Designing a minibinder against a TPP-binding domain protein

The target is a thiamine pyrophosphate enzyme TPP-binding domain-containing protein from Actinomycetes, possibly a single domain of it. The site is a largely helical, hydrophobic surface with a few polar side chains.

Target sequence: MNKTEAIRAVIDATGAEPVVFTTGFSCRIARGIADRASHFYMTGSMGLAADIGIGIALHSTVPVVVVDGDGSLAMNPGCLLTAGALPGLPLLHLLLDDRSYESTGGQHVPSERVDFCALARAAGYAEVLCADGIGDFREALASGLTCSAPVFVHAVLAAPEGALPPPRIDLGLDEVRRRFSDHLGLVVR

Starting binder, 63 residues: MTRSEQNDVIYRASARRLRRRGLPADPGAAKGVMFYFIIRNGDLDDDKPLSDEDVERILDQLS

A model of the two together, with the target as the first chain:
Amino acid sequence: MNKTEAIRAVIDATGAEPVVFTTGFSCRIARGIADRASHFYMTGSMGLAADIGIGIALHSTVPVVVVDGDGSLAMNPGCLLTAGALPGLPLLHLLLDDRSYESTGGQHVPSERVDFCALARAAGYAEVLCADGIGDFREALASGLTCSAPVFVHAVLAAPEGALPPPRIDLGLDEVRRRFSDHLGLVVR
Amino acid sequence: MTRSEQNDVIYRASARRLRRRGLPADPGAAKGVMFYFIIRNGDLDDDKPLSDEDVERILDQLS
Repeated sequence: MNKTEAIRAVIDATGAEPVVFTTGFSCRIARGIADRASHFYMTGSMGLAADIGIGIALHSTVPVVVVDGDGSLAMNPGCLLTAGALPGLPLLHLLLDDRSYESTGGQHVPSERVDFCALARAAGYAEVLCADGIGDFREALASGLTCSAPVFVHAVLAAPEGALPPPRIDLGLDEVRRRFSDHLGLVVR
Repeated sequence: MTRSEQNDVIYRASARRLRRRGLPADPGAAKGVMFYFIIRNGDLDDDKPLSDEDVERILDQLS
């Protein structure tokens, strides 16, 4: 599967669940497929998507979905320890692992040598799923969206094939925050 | 009060709230609660003081 197929699957499987998209192409792809008040498109520093998702999930009555990248997770692997220590946390933590193709212009980086599933399992995630292909990923999403404890899904992406860069997001930052906050008011306690 | 000072107050209040709930108050969890506060509450008025009690009251209202 590619990143677009994975993000489409996330959007197809979710409705009211908050979805935090990590900084970068994941946000731009998600905006291009469908835009919702339940979507939070991160800007700025990498590595914070999971921390934001954890904070939301601490207050949520529904699963909170984090669409993370291998570069973002490598910048803040401590988020796994944080989430794994919270057994009642309804967090669906998705790693879309493109092996840093986008961040390195198609070069492989040391992050492809990291067993993120083993890290998440050791950190105390209640369930760790390794998805190979879109069918496995859709099944992992369906299972993970019933979570009441941290679930980690590692999805290995195929190399990008000749695709144009996704369009930049045309939404204001405060507009995204405000509508997302209003949506959170419907699903938090 | 500066934005940095406000963020320190929010962070400390977030950590205290986690401890009162019997949850781990490690830096990552406290930071997560701080981000939740910022998302829900929006930008703070730089000219007004912010206390730990204000943050906890706002978080209670958001629950």

The binder meets the site mainly through its second helix. Its F35 lies against target L48, D51 and I52, its Y36 against G55, I56, H59 and L184, and its I39 against F40 and F180, while its R40 hydrogen-bonds to target S181. All structures and binding changes here are computed, not measured. Each design is built on the best so far, the reference, which is initially the starting binder.

With L18F, K31R and S63I, predicted affinity falls sharply relative to the reference. Binder R31 forms a salt bridge with target D51, which the lysine only grazed, while F18 and I63 remain peripheral. Binder P24 loses target L86, but the contacts do not readily explain so large a drop.

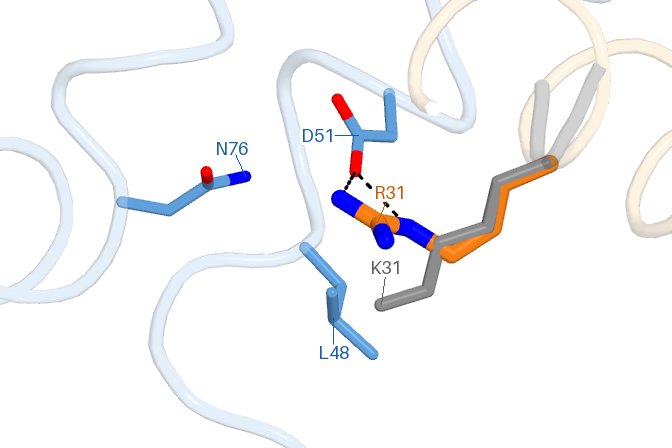
K31R near target L48 and D51, with the old side chain gray, the new one orange and target residues blue. The close-ups each come from a single predicted structure, whose polar contacts are dashed; the discussion ignores those that don't recur across predictions.

Between the reference and a design with A29L, G32S and Y36W, the reference is the better predicted binder. Binder L29 reaches target L58, T82 and L86, S32 hydrogen-bonds to the backbone of target D51, and W36 adds a hydrogen bond to target H59. However, binder R21 and D26 lose their hydrogen bonds to target L58 and T82. Perhaps the bulky indole shifts the helix, though no substitution is isolated.

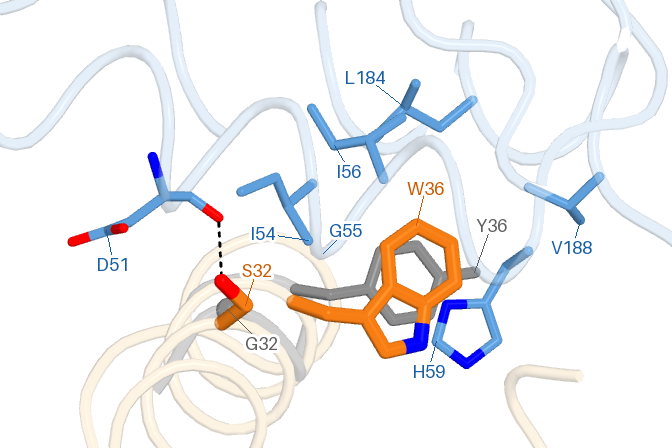
Y36W and G32S with target D51, I54, G55 and H59.

When L23A and A29R are introduced, modelled binding declines. Binder R29 reaches target L86, but A23 gives up the leucine's light contact with L58 and L86. Binder R21, P24 and D26 also lose their contacts, suggesting that this stretch sits less well.

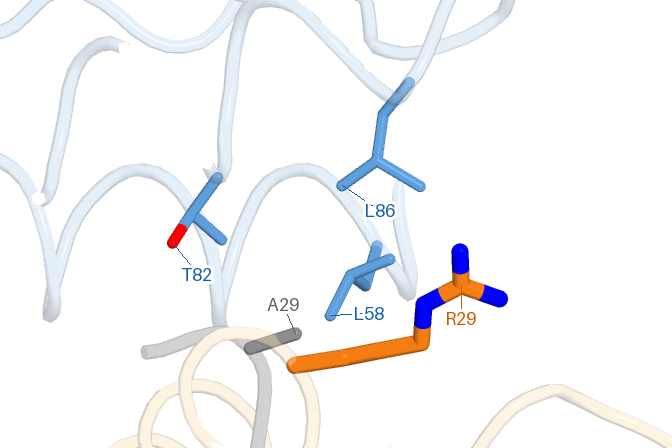
A29R with target L58, T82 and L86.

Predicted affinity decreases greatly after I39M and R40Q. Binder M39 still meets target F40 and F180, and Q40 keeps a hydrogen bond to the S181 side chain, though not to its backbone. Binder Y36 loses target L184. Flexible methionine may fit the aromatic pair less snugly than branched isoleucine, but either substitution could be responsible.

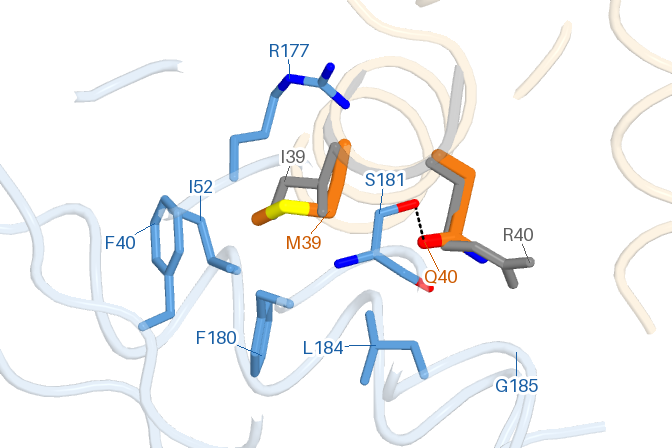
I39M and R40Q with target F40, F180, S181 and L184.

Set against the reference, a design with G32S, F35L and L44P is the better predicted binder. Where glycine offered little, binder S32 hydrogen-bonds to the backbone of target D51 and rests against I54. The smaller L35 keeps target D51 and I52 but loses L48, and binder P44 newly meets target R177. Serine and proline may also stiffen the chain. Binder R21 and D26 lose their hydrogen bonds here too, so those appear dispensable. All three substitutions pass into the new reference.

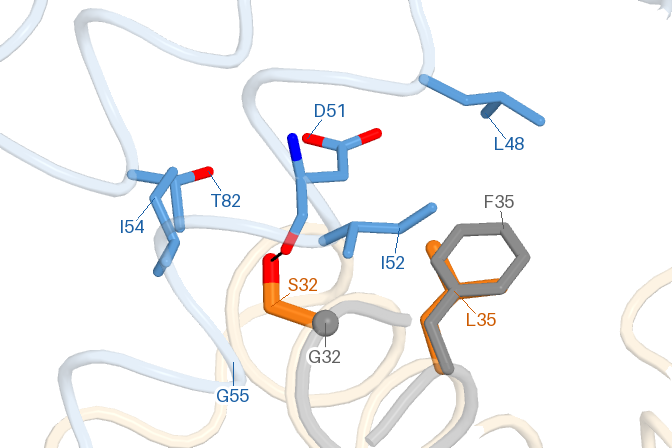
F35L and G32S with target L48, D51, I52 and I54.

When A29L and N41V go into that reference, predicted binding improves. Alanine only brushed target T82, whereas binder L29 covers T82 and L86, plausibly burying more nonpolar surface. V41, like the asparagine, hardly reaches target R177. Binder L35 regains target L48, and binder D43 no longer crowds the like-charged target D174. Both substitutions are carried forward.

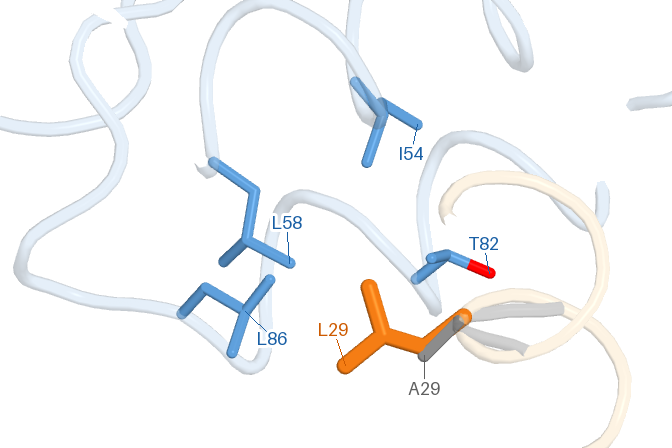
A29L with target L58, T82 and L86.

Computed affinity is about maintained following G28T, L29V and S32A, so the reference stays. Binder V29 keeps target L86 but lets go of T82, which T28 now touches and hydrogen-bonds. Binder A32 keeps target I54 without serine's hydrogen bond. That bond is either a modest contributor or offset by the new one.

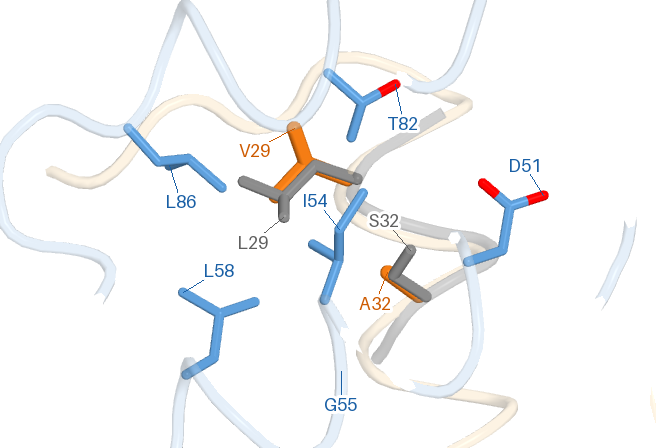
L29V and S32A with target D51, I54, T82 and L86.

Comparing the reference with a P24K, Y36S and R40Y design, the prediction favors the reference by far. Binder K24 abandons target L86. S36 retains only target G55 from the tyrosine's broad footing on G55, I56, H59 and V188, and Y40 loses the bonds to target S181 and the contact with L184. The combined loss probably explains the fall.

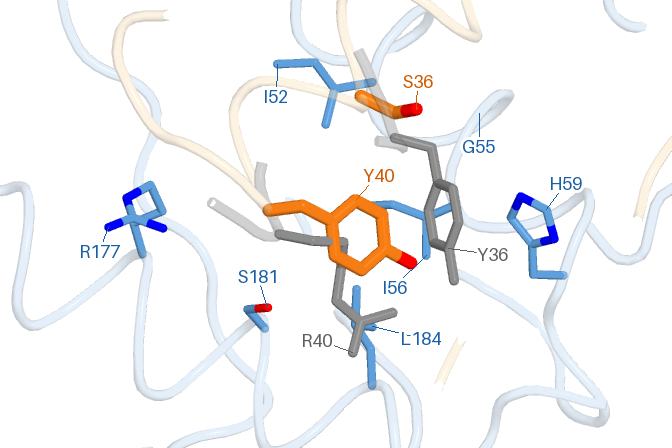
R40Y and Y36S with target G55, H59, S181 and L184.

With Y36S, R40L and V41W introduced, modelled binding declines steeply. Binder S36 reaches target G55 and I56 but not H59 or V188. L40 lies against target S181 and L184, yet its side chain cannot hydrogen-bond, and W41 adds little at target R177. Binder P44 also leaves target F40 and I52. The missing tyrosine ring is a likely common cause with the previous design.

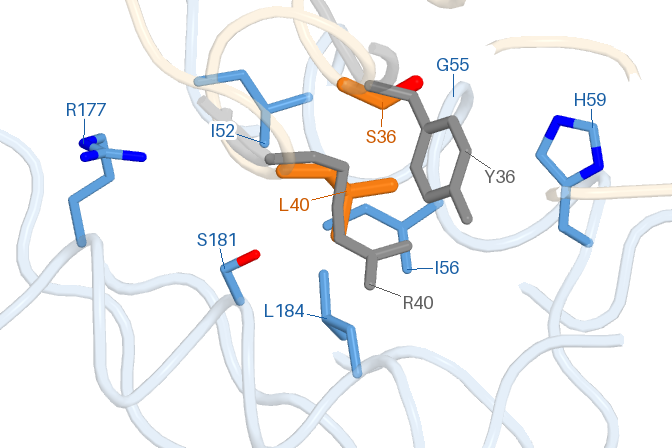
R40L and Y36S with target G55, I56, S181 and L184.

Following K31N, Y36I and G42Q, predicted affinity drops far below the reference. The binder cannot be placed reliably, so there are no new contacts to read. The substitutions remove the salt bridge that binder K31 makes with target D51 in the reference, the aromatic ring at 36 and a flexible loop glycine, and any of these could matter.

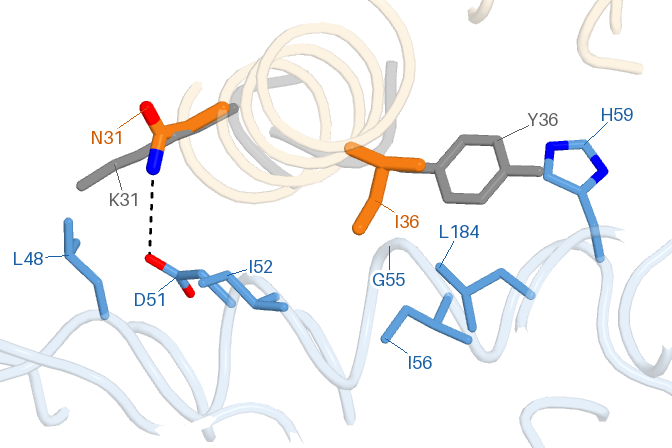
Y36I and K31N with target D51, G55, I56 and H59.

Of the reference and an S32D and D43E design, the reference is expected to bind much better. Binder D32 puts a carboxylate beside that of target D51, replacing a hydrogen bond with probable repulsion. Binder E43 loses the aspartate's faint contact with target L173 and R177, and binder L35 and Y36 slip from target L48 and V188.

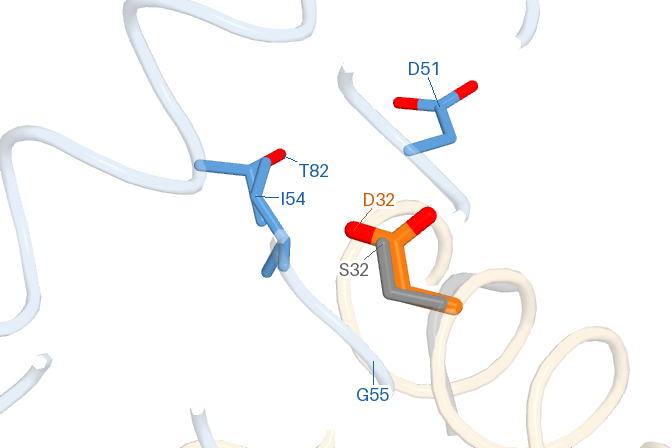
S32D with target D51 and I54.

When L29M and R40Q are introduced, predicted binding holds roughly steady, and the reference is kept. Binder M29 covers target T82 and L86 as leucine did. Q40 still hydrogen-bonds to target S181 and touches L184, while binder R17 gains a bond to target H59. Glutamine thus seems workable here, which casts suspicion on I39M in the earlier pairing, although the background differs.

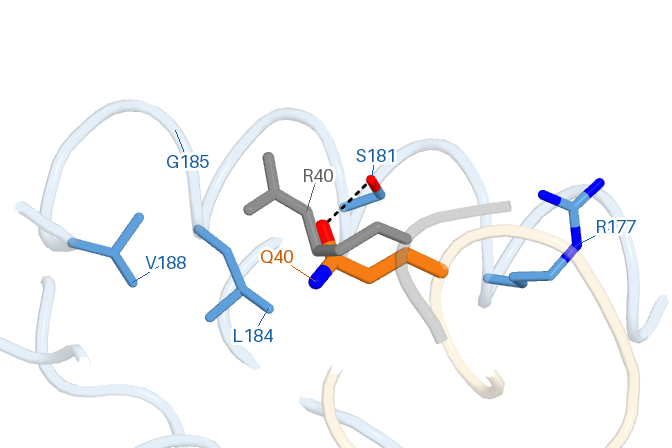
R40Q with target R177, S181 and L184.

Modelled affinity decreases sharply with L23R, L35Q and P44A. Binder Q35 loses target L48 and sets a polar amide against I52, while binder A44 gives up the proline's hold on target F40 and I52. R23 stays marginal, and binder P24 and L29 both leave target L86. Weaker hydrophobic contact in several places is the likely cost.

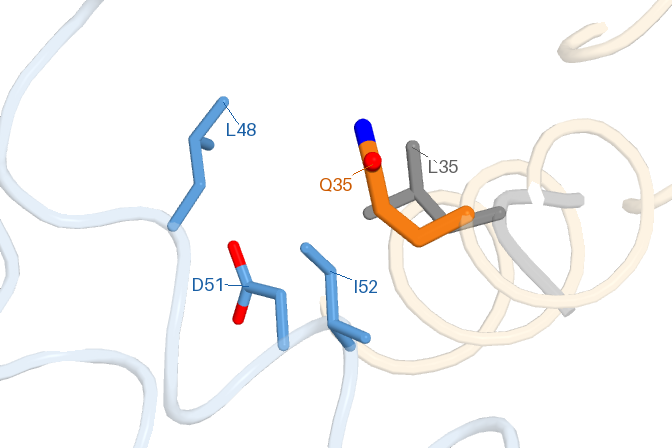
L35Q with target L48, D51 and I52.

Between the reference and an L23F and S32W design, the reference is much the stronger predicted binder. Binder F23 spreads over target L58, L86 and G88, and W32 hydrogen-bonds to target D51 and reaches I54 and T82. Yet binder P24, P44 and D45 lose target L86, F40 and M42, respectively. The rings may lever the binder away from the surface despite their own added contacts.

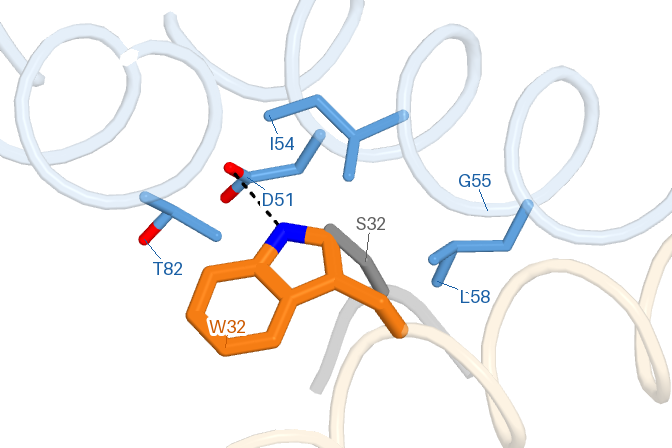
S32W with target D51, I54 and T82.

On introducing P24F and R40A, predicted binding declines. Binder F24 does not take over the proline's contact with target L86. A40 keeps a backbone hydrogen bond to target R177 but loses S181 and L184, and binder Y36 loses target V188. Both substitutions remove contacts, so the cost cannot be assigned to one.

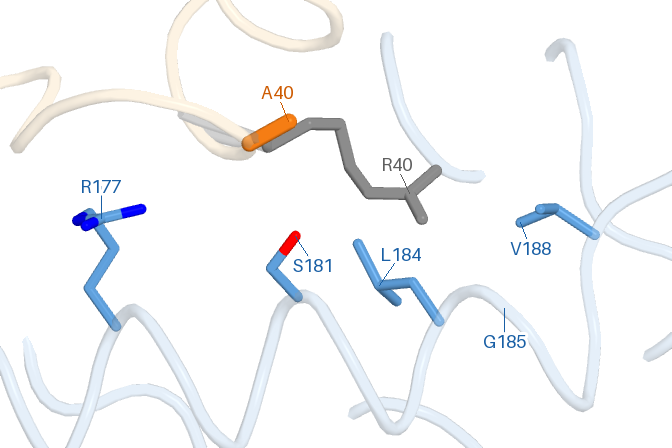
R40A with target R177, S181 and L184.

The best design overall carries A29L, G32S, F35L, N41V and L44P. It is predicted to bind far better than the starting binder, with a confidently modelled interface.

Final sequence: MTRSEQNDVIYRASARRLRRRGLPADPGLAKSVMLYFIIRVGDPDDDKPLSDEDVERILDQLS

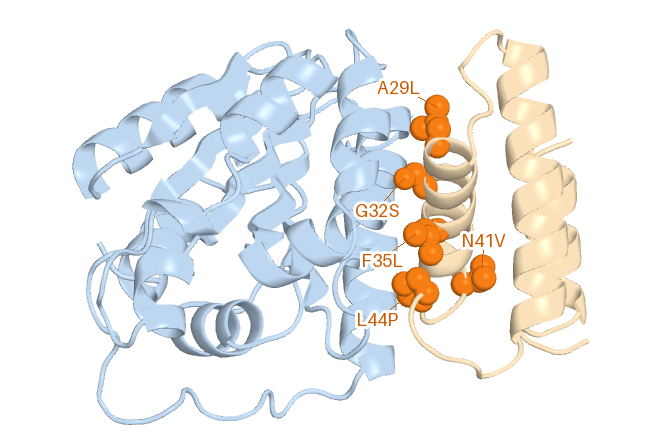
The final complex, with the target pale blue, the binder pale orange and side chains that differ from the start as orange spheres.

The predictions favor a closely fitting hydrophobic face on the binder's second helix, though every design combines substitutions and single-position preferences remain inferences. Binder position 35 suits leucine against target L48 and I52, position 36 tyrosine across G55, I56, H59 and V188, and position 39 isoleucine against F40 and F180. At binder 29, leucine, methionine or valine can cover target L86. Binder 32 suits a small, neutral serine or alanine beside target D51 and I54, with K31 supplying the opposite charge to D51. Binder 40 suits a long hydrogen-bonding side chain, arginine or possibly glutamine, for target S181 and L184. In the loops, binder P24 meets target L86, binder P44 meets target F40 and I52, and binder D45 hydrogen-bonds to target G44 and S45.

The predictions disfavor designs that put an acid or a large ring at binder 32, a polar residue at 35 or methionine at 39, and those that replace Y36 or either proline. Extra contacts from bulky side chains do not by themselves raise predicted affinity; this target seems to reward side chains that fit without displacing their neighbors.